The target is a MarR family transcriptional regulator from Alphaproteobacteria.

Target sequence: MDNDKNNQPSKLNDPTLFTFFNEIGIIDQLARTAFERVLPKGLTVPQFSVLNHFVRLGGPRTPAQLANSFQVSRATMTNTLKRLDDAGFIVAERDPNDGRSKKIDITQSGRDIREVAVGSLMPLLAEMSTRFDLSAIATLIPTLQAVRIELDNSRELAGEVAARQKDQ

Starting binder sequence: SNMTADEYLIMILKKYKNGEISEEEFIKQYMMLHYLMNGVYETPYTDEEVKEFARQEIKEFLAQ

Predicted starting complex, target first:
């Protein structure tokens, strides 16, 4: 009787989980490539996302707050913010409450380029909407949301697993 | 092309007025524009409210 395998959660010999994550990664990369072809020259999807965040939710924000909002490392967010700052789309000012961090806010130029970015994306999105089976995609949304929620609720899982292995 | 979100909205309003797209197609594109600008999860509006905003845009455009 093979009870250890029967009592464990789903094992990695099932390709479904890896296939799912692999498809998500490929789709994400293909979509980013397509979007960046139509976005204003030099504007990447992460840069657009940060500008869009400020227009939607306002500022100012610290780099740490932004990194948390986008679920990326502080180093990744710092690189994105540097590129936006070099282009004049954001400003950074010393945080009066924490001299080691900066308060980031969008400039008018950043608001203007975000408006162009939205308008530039729309023809591509409209074309995609005629080519994709949106009804089929809609049936996938609840499952994608459930996986996202579980990953968000389990942010400590990798650390917990790593800690177990060190107790060997 | 490098048009703004407002220029895109005006363009699809003109297409609707000229009979180039249906009201249904206009509403679909308006909703995509709304969620691109405001976020699917961040918008305070329901889908039905956004559709009504689209109809109001048509009404205002045709009245000028």
């Amino acid at each position: 009787m093979d009870n250890d395998k029967n009592n464990q959660p789903s094992k990695l010999n099932d390709p479904t989980l890896f296939t799912f994550f692999n498809e998500i990664g490929i789709i994400d990369q293909l979509a980013r490539t397509a979007f960046e072809r139509v976005l204003p020259k030099g504007l990447t999807v992460p840069q657009f996302s940060v500008l869009n965040h400020f227009v939607r939710l306002g500022g100012p924000r610290t780099p740490a707050q932004l990194a948390n909002s986008f679920q990326v490392s502080r180093a990744t967010m710092t690189n994105t913010l540097k590129r936006l700052d070099d282009a004049g789309f954001i400003v950074a000012e010393r945080d009066p409450n924490d001299g080691r961090s900066k308060k980031i806010d969008i400039t008018q130029s950043g608001r203007d380029i975000r408006e162009v970015a939205v308008g530039s994306l729309m023809p591509l999105l409209a074309e995609m909407s005629t080519r994709f089976d949106l009804s089929a995609i809609a049936t996938l949304i609840p499952t994608l949301q459930a996986v996202r929620i579980e990953l968000d609720n389990s942010r400590e899982l990798a650390g917990e697993v790593a800690a177990r292995q060190k107790d060997q | 092309s490098n048009m703004t979100a407002d220029e895109y909205l005006i363009m699809i309003l003109k297409k609707y007025k000229n009979g180039e797209i249906s009201e249904e197609e206009f509403i679909k594109q308006y909703m995509m524009l709304h969620y691109l600008m405001n976020g699917v999860y961040e918008t305070p509006y329901t889908d039905e409210e956004v559709k009504e905003f689209a109809r109001q845009e048509i009404k205002e455009f045709l009245a000028q």

Every structure and binding outcome described here is a computational prediction, not a measurement.

## Trial 1

What does Gln56→Glu, in the binder's third helix, do to the starting design?

Prediction: Predicted binding is essentially unchanged. Neither side chain makes lasting contact with the target, so the added charge probably has little to act on. The starting design remains the reference, the best design so far.

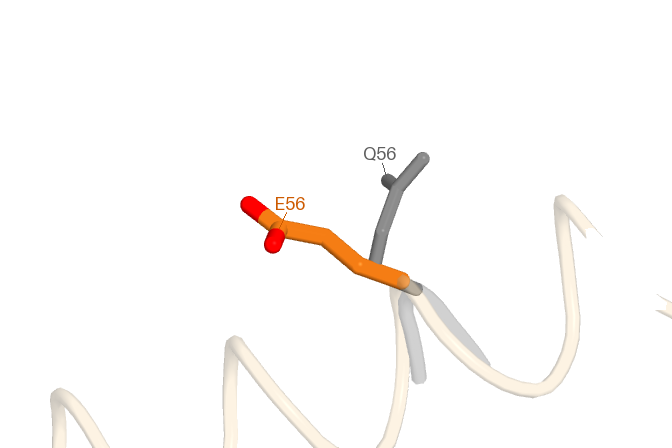
Gln56→Glu, with the old side chain gray and the new orange; target residues, blue in close-ups, are too distant to appear here. Dashes in these pictures mark polar contacts in a single prediction; a bond that most other predictions lack is treated as absent in the text.

## Trial 2

How does Leu33→Thr, in the binder's second helix, fare?

Prediction: The modelled interface deteriorates. Both residues rest against target Met122, but the shorter, more polar threonine is probably a poorer partner for that nonpolar side chain. Leu33 stays.

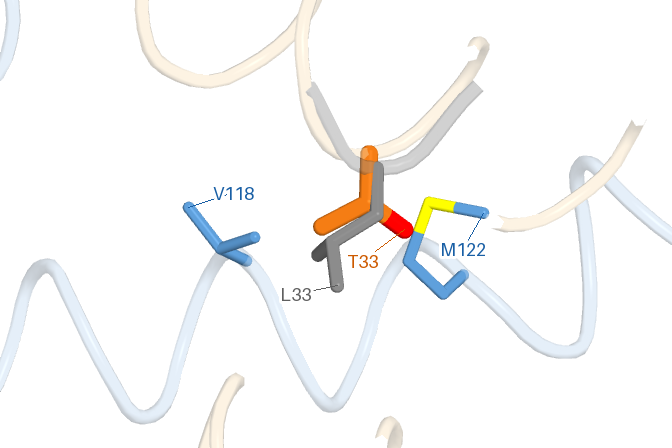
Leu33→Thr beside target Val118 and Met122.

## Trial 3

What follows from Asn2→Phe + Thr4→Ser + Tyr8→Thr, in the binder's opening loop and first helix?

Prediction: Predicted binding is greatly reduced. In the reference, Asn2 meets target Val116, Thr4 meets target Glu115, and Tyr8 covers target Met122 and Pro123. The variant cannot be placed reliably and is dropped. Losing the tyrosine ring may matter, but no substitution is tested alone.

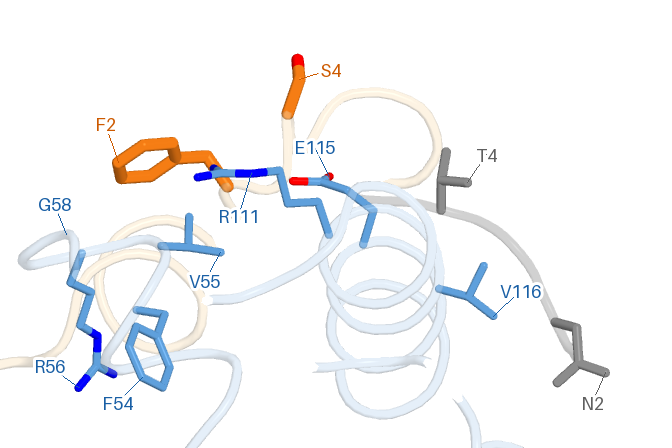
Asn2→Phe + Thr4→Ser, overlaid on the reference pose, near target Arg56, Glu115 and Val116.

## Trial 4

Does Gln29→Phe, in the second helix, make a difference?

Prediction: It is predicted to be tolerated, without clear gain. The ring lies against target Ala126 as glutamine does, while binder Met32 loses contact with target Met122. Extra nonpolar surface seems to add little, and the reference stands.

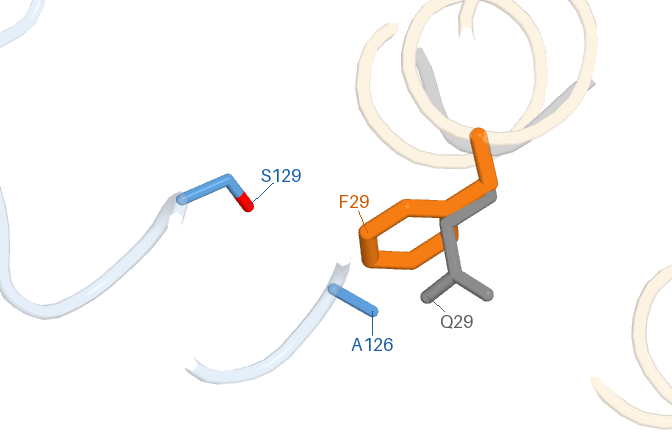
Gln29→Phe beside target Ala126 and Ser129.

## Trial 5

What is the effect of Lys28→Arg, one position earlier?

Prediction: This substitution is predicted to boost binding and enters the reference. Both residues hydrogen-bond to target Ser129, and binder Leu36 loses a backbone hydrogen bond to target Asn52. Arginine's broad guanidinium group may offer better bonding geometry, but the contacts alone do not explain the gain.

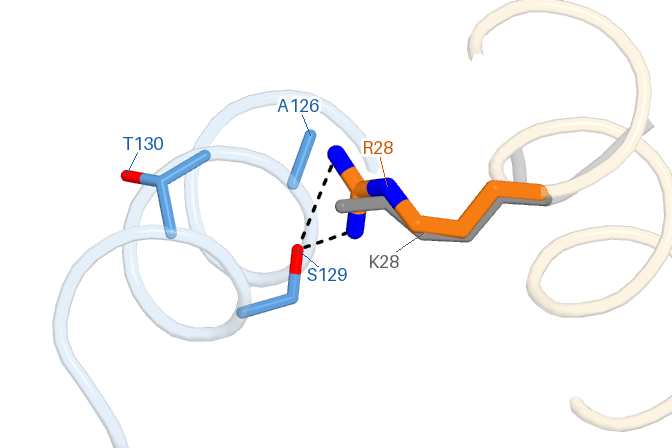
Lys28→Arg with target Ala126, Ser129 and Thr130.

## Trial 6

What happens when Tyr35→Phe removes a hydroxyl from the second helix?

Prediction: The variant is expected to be a weaker binder. Tyrosine grazes target Arg56, whereas phenylalanine has no persistent partner. The backbone hydrogen bond of binder Leu36 also switches from target Arg56 to Asn52, so the hydroxyl may help position this stretch. Tyr35 stays.

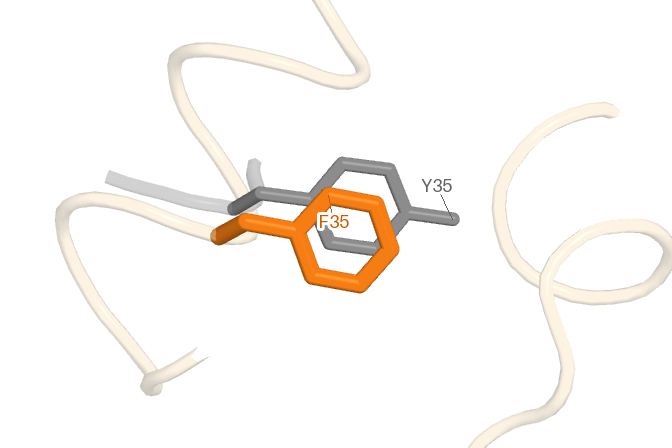
Tyr35→Phe, with no target residue near enough to draw.

## Trial 7

How does the second helix respond to Met32→Ile + Leu33→Ala + Asn38→Asp?

Prediction: The modelled interface deteriorates sharply, and the reference holds. Beforehand, Met32 touches target Met122, Leu125 and Ser129, Leu33 also meets Met122, and Asn38 skims target Arg56 and Arg114. Afterwards, no dependable pose emerges. Shrinking Leu33 is a plausible contributor given trial 2, though the effects cannot be separated.

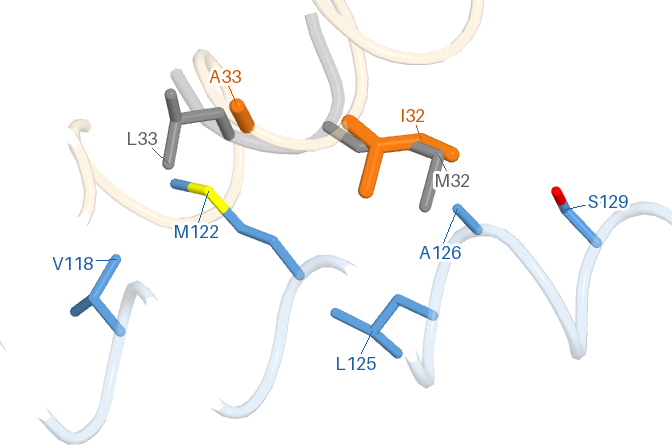
Met32→Ile + Leu33→Ala near target Met122, Leu125 and Ser129.

## Trial 8

What does Met37→His do, late in the second helix?

Prediction: Predicted binding is improved, making this the new reference. Methionine lies against target Arg114 and Val118, with a backbone hydrogen bond to Arg114. Histidine keeps that bond and the Val118 contact, leans on target Glu115, and adds side-chain hydrogen bonds to both Arg114 and Glu115. Its ring can both accept and donate, which probably suits these oppositely charged neighbours. Elsewhere, binder Met3, Leu36 and Glu42 gain contacts with target Ser120, Leu125 and Arg56, respectively.

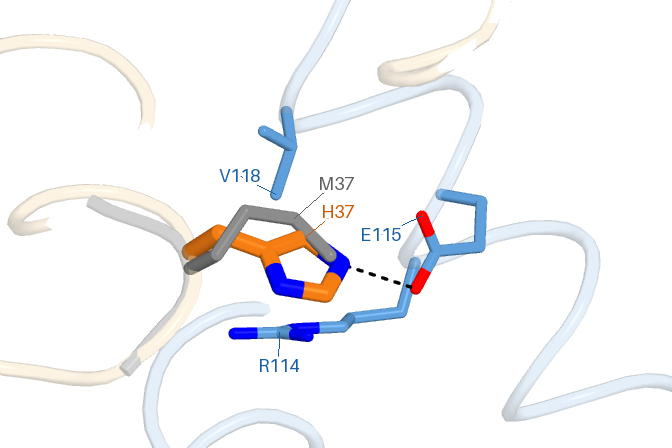
Met37→His with target Arg114, Glu115 and Val118.

## Trial 9

What comes of Tyr8→Ile + Leu36→Val + Gly39→Arg, spanning the first two helices and the following loop?

Prediction: The combination is predicted to be severely damaging and is discarded. In the reference, Leu36 nestles among target Phe48, Val118, Leu121, Met122 and Leu125, Tyr8 covers target Met122 and Pro123, and Gly39 brushes target Arg56. The variant's placement is too uncertain to show which change matters.

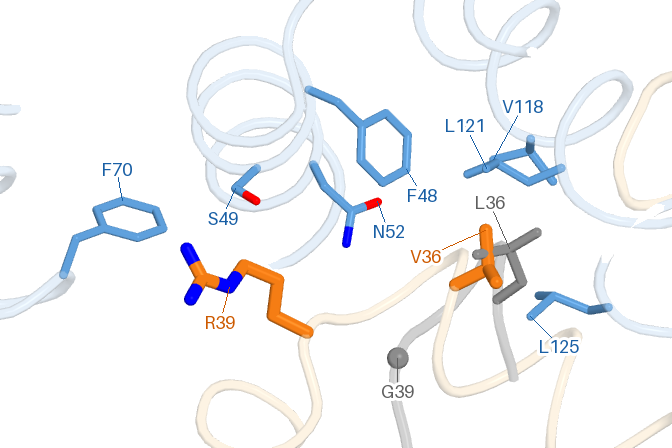
Leu36→Val + Gly39→Arg near target Phe48, Asn52, Val118 and Leu125.

## Trial 10

How does a negative charge in the second helix, through His37→Glu, fare?

Prediction: It is predicted to diminish binding greatly. Glutamate forms a salt bridge with target Arg114, but replaces histidine's hydrogen bond to target Glu115 with a like-charge encounter. Binder Asp6 also comes close to Glu115, and binder Glu42 leaves target Arg56 and Leu57. Repulsion and lost contacts probably outweigh the salt bridge. His37 stays.

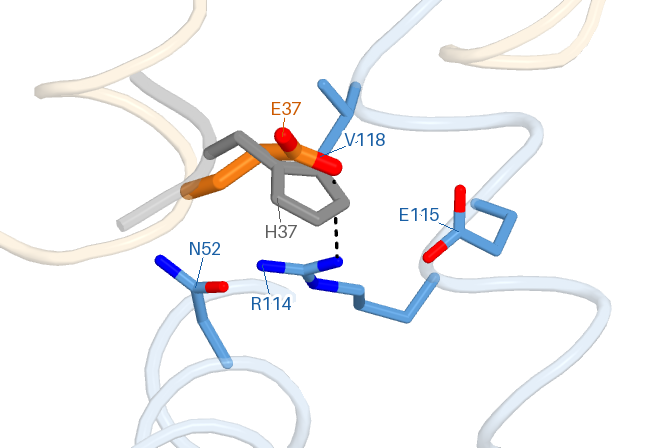
His37→Glu with target Arg114, Glu115 and Val118.

## Trial 11

What does the third-helix substitution Gln56→Glu do in the current reference?

Prediction: Again, predicted binding is about the same. Neither residue engages the target, and binder Leu36 loses its contact with target Phe48 at no evident cost. The substitution is not kept.

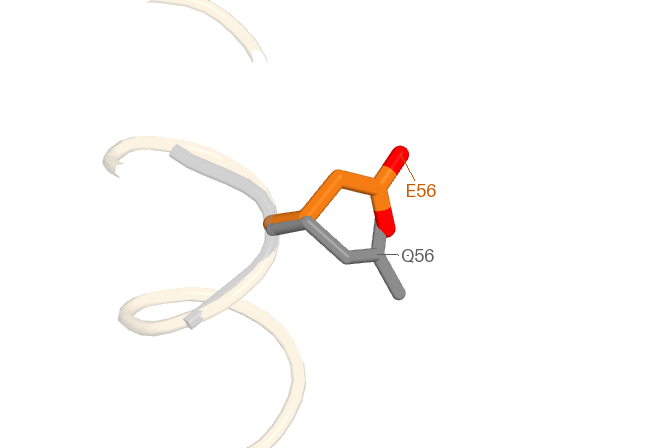
Gln56→Glu, with no target residue within drawing range.

## Trial 12

What results from Leu33→His + Leu36→Met + Asn38→His, all in the second helix?

Prediction: This variant is expected to be a far weaker binder and is set aside. Both leucines originally touch the nonpolar patch around target Met122, while Asn38 lightly meets target Arg56 and Arg114. No trustworthy pose remains. A polar residue at 33 may contribute, as in trial 2, but is not isolated here.

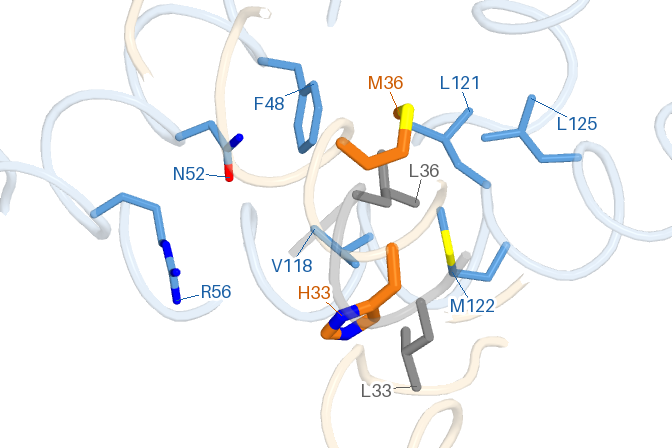
Leu33→His + Leu36→Met near target Phe48, Val118 and Met122.

## Trial 13

How does a positive charge in the second helix, through His37→Lys, compare with the reference?

Prediction: Predicted binding is reduced. Lysine keeps the backbone bond to target Arg114 and adds one to target Arg56, but loses histidine's side-chain hydrogen bonds and brings like charge near Arg114. Together with trial 10, this suggests that either charge meets a repelling neighbour here. His37 is retained.

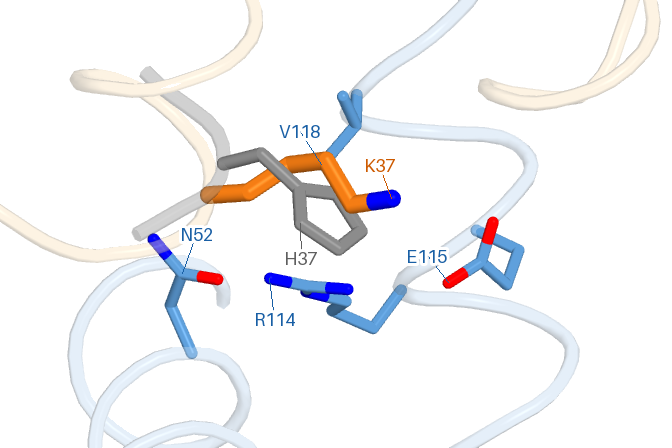
His37→Lys with target Arg114, Glu115 and Val118.

## Trial 14

Does shortening a second-helix side chain with Gln29→Asn matter?

Prediction: The modelled interface is about as good as before. Both amides only skim target Met122 and Ala126, so this position probably contributes little, consistent with trial 4. The reference stands.

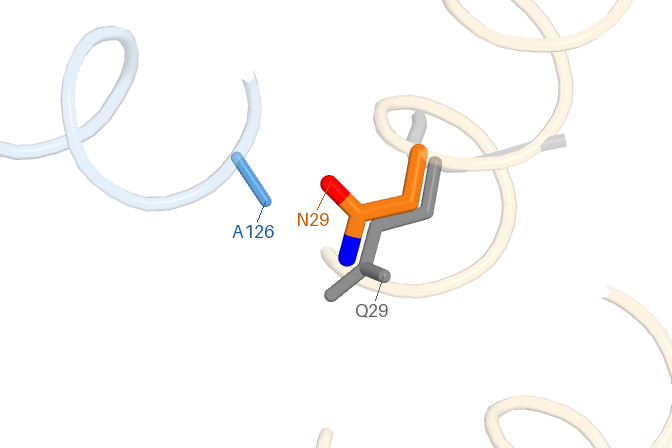
Gln29→Asn beside target Ala126.

## Trial 15

What does Ser1→Gly do at the binder's amino terminus?

Prediction: It is predicted to be tolerated, but is not carried forward. Serine's backbone hydrogen bond to target Ser120 disappears, and glycine finds no regular partner. A bond at a presumably mobile chain end may be worth little.

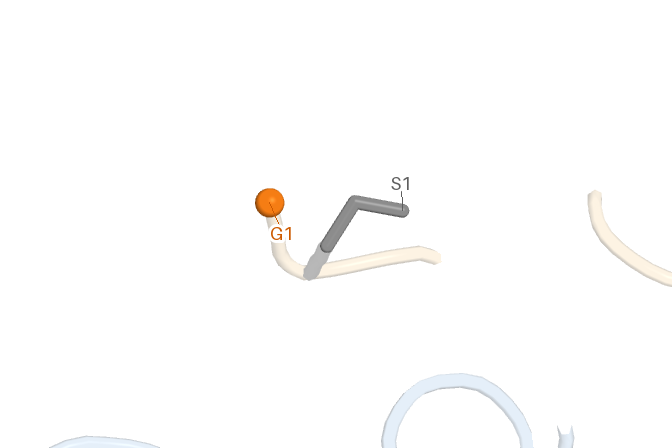
Ser1→Gly, with no target residue close enough to show.

## Trial 16

What follows from Asp6→Tyr + Met32→Ile + Glu49→Asp, one in each helix?

Prediction: The set is predicted to be advantageous and becomes the reference. Ile32 keeps methionine's contacts with target Met122 and Leu125 but not Ser129, while binder Arg28 gains a hydrogen bond to the backbone of target Ala126. Binder positions 6 and 49 lack stable target contacts before and after. Isoleucine may leave room for Arg28, or removing Asp6 may ease occasional repulsion from target Glu115, but no single substitution can take the credit.

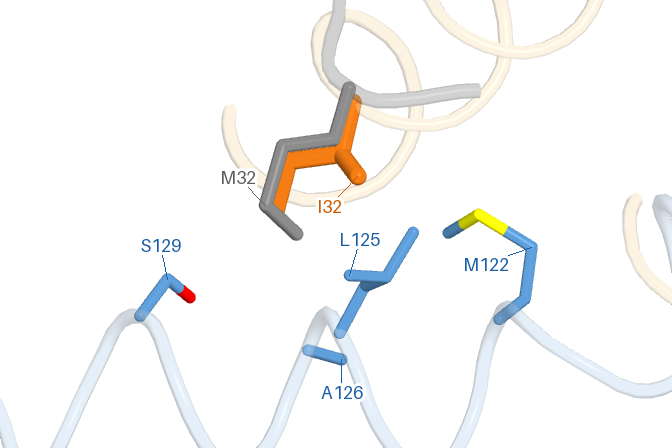
Met32→Ile with target Met122, Leu125, Ala126 and Ser129.

## Trial 17

How does the second-helix substitution Leu36→Val behave alone?

Prediction: Predicted binding is effectively unchanged, and Leu36 stays. Valine no longer reaches target Phe48, Leu121 or Met122, but retains Val118, Leu125 and the backbone bond to Arg56. A smaller nonpolar residue apparently suffices, hinting that this change alone does not explain trial 9, although the reference differs.

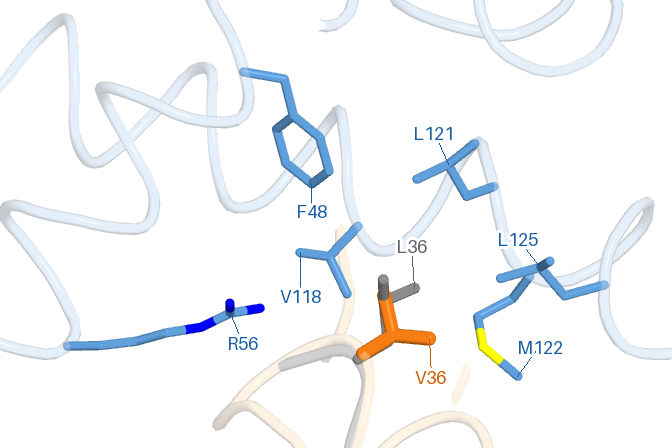
Leu36→Val among target Phe48, Val118, Leu121, Met122 and Leu125.

## Trial 18

What is the effect of Thr4→Asp + Leu36→Trp + Asn38→Tyr, in the opening loop and second helix?

Prediction: The modelled interface deteriorates severely, so the reference is retained. Trp36 reaches target Phe35 and keeps Leu121 and Leu125, but loses Phe48, Val118 and Met122. Asp4 keeps threonine's contact with target Glu115 and adds Val116, while binder position 38 stays marginal. An oversized ring or neighbouring acids could be responsible, though neither is tested separately.

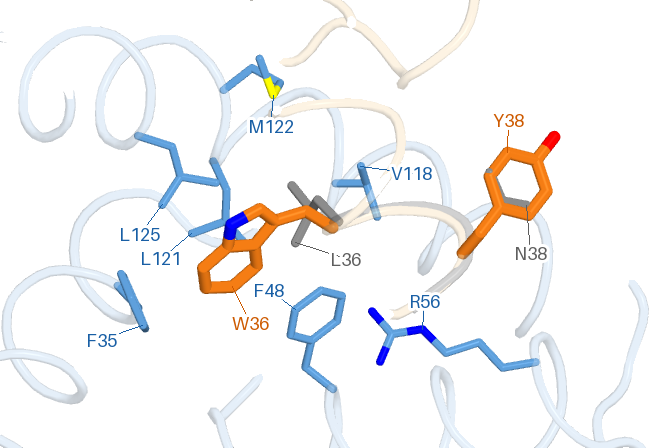
Leu36→Trp + Asn38→Tyr near target Phe35, Arg56, Leu121 and Leu125.

## Trial 19

How do the first two helices respond to Ala5→Leu + Arg28→Trp + Tyr35→Val?

Prediction: Together these are predicted to diminish binding drastically, and none is kept. In the reference, Ala5 sits against target Val118 and bonds backbone to backbone with target Glu115, Arg28 bonds to target Ala126 and Ser129, and Tyr35 brushes target Arg56. The variant has no credible docking arrangement, so crowding at 5 and lost polar groups at 28 and 35 remain conjectures.

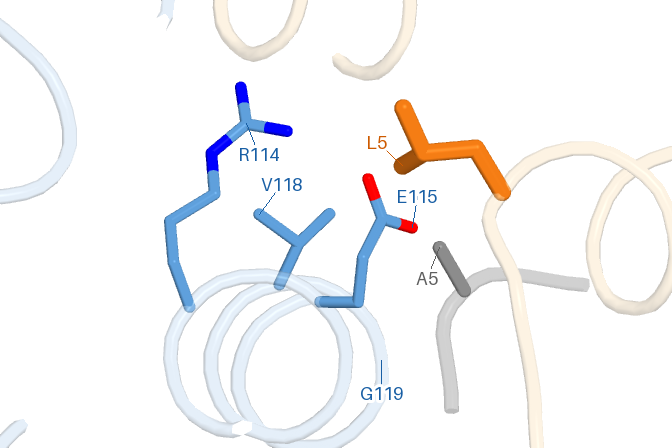
Ala5→Leu near target Glu115, Val118 and Gly119.

## What the target wants

The best design comes from trial 16 and carries Asp6→Tyr + Lys28→Arg + Met32→Ile + Met37→His + Glu49→Asp. Its interface is modelled with confidence, and it is expected to be a much stronger binder than the starting design.

Final binder sequence: SNMTAYEYLIMILKKYKNGEISEEEFIRQYMILHYLHNGVYETPYTDEDVKEFARQEIKEFLAQ

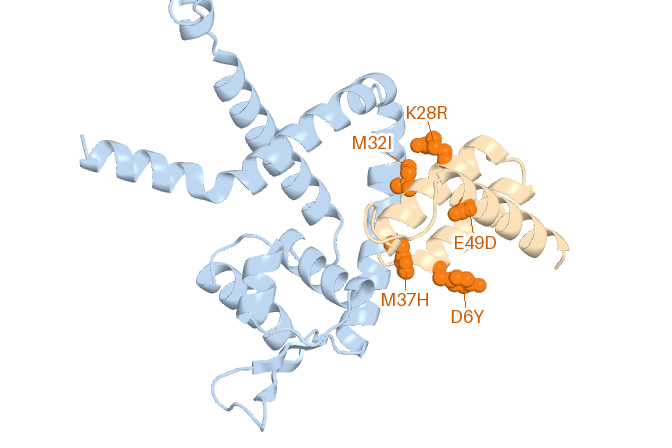
The final complex, with the target pale blue, the binder pale orange and side chains that differ from the start as orange spheres.

The predictions favor nonpolar side chains over target Val118, Leu121, Met122 and Leu125, supplied by binder Ile32, Leu33 and Leu36, with valine tolerated at 36. Binder Ala5 and Tyr8 extend this surface, though neither is varied alone. At its polar edges, they favor arginine at binder position 28, facing target Ala126 and Ser129, and histidine at 37, bridging target Arg114 and Glu115.

They disfavor glutamate or lysine at 37, threonine at 33 and removal of the hydroxyl from binder Tyr35. Tryptophan at 36 is suspect, but only from a combined trial. Binder positions 1, 29 and 56 appear indifferent to the substitutions tried.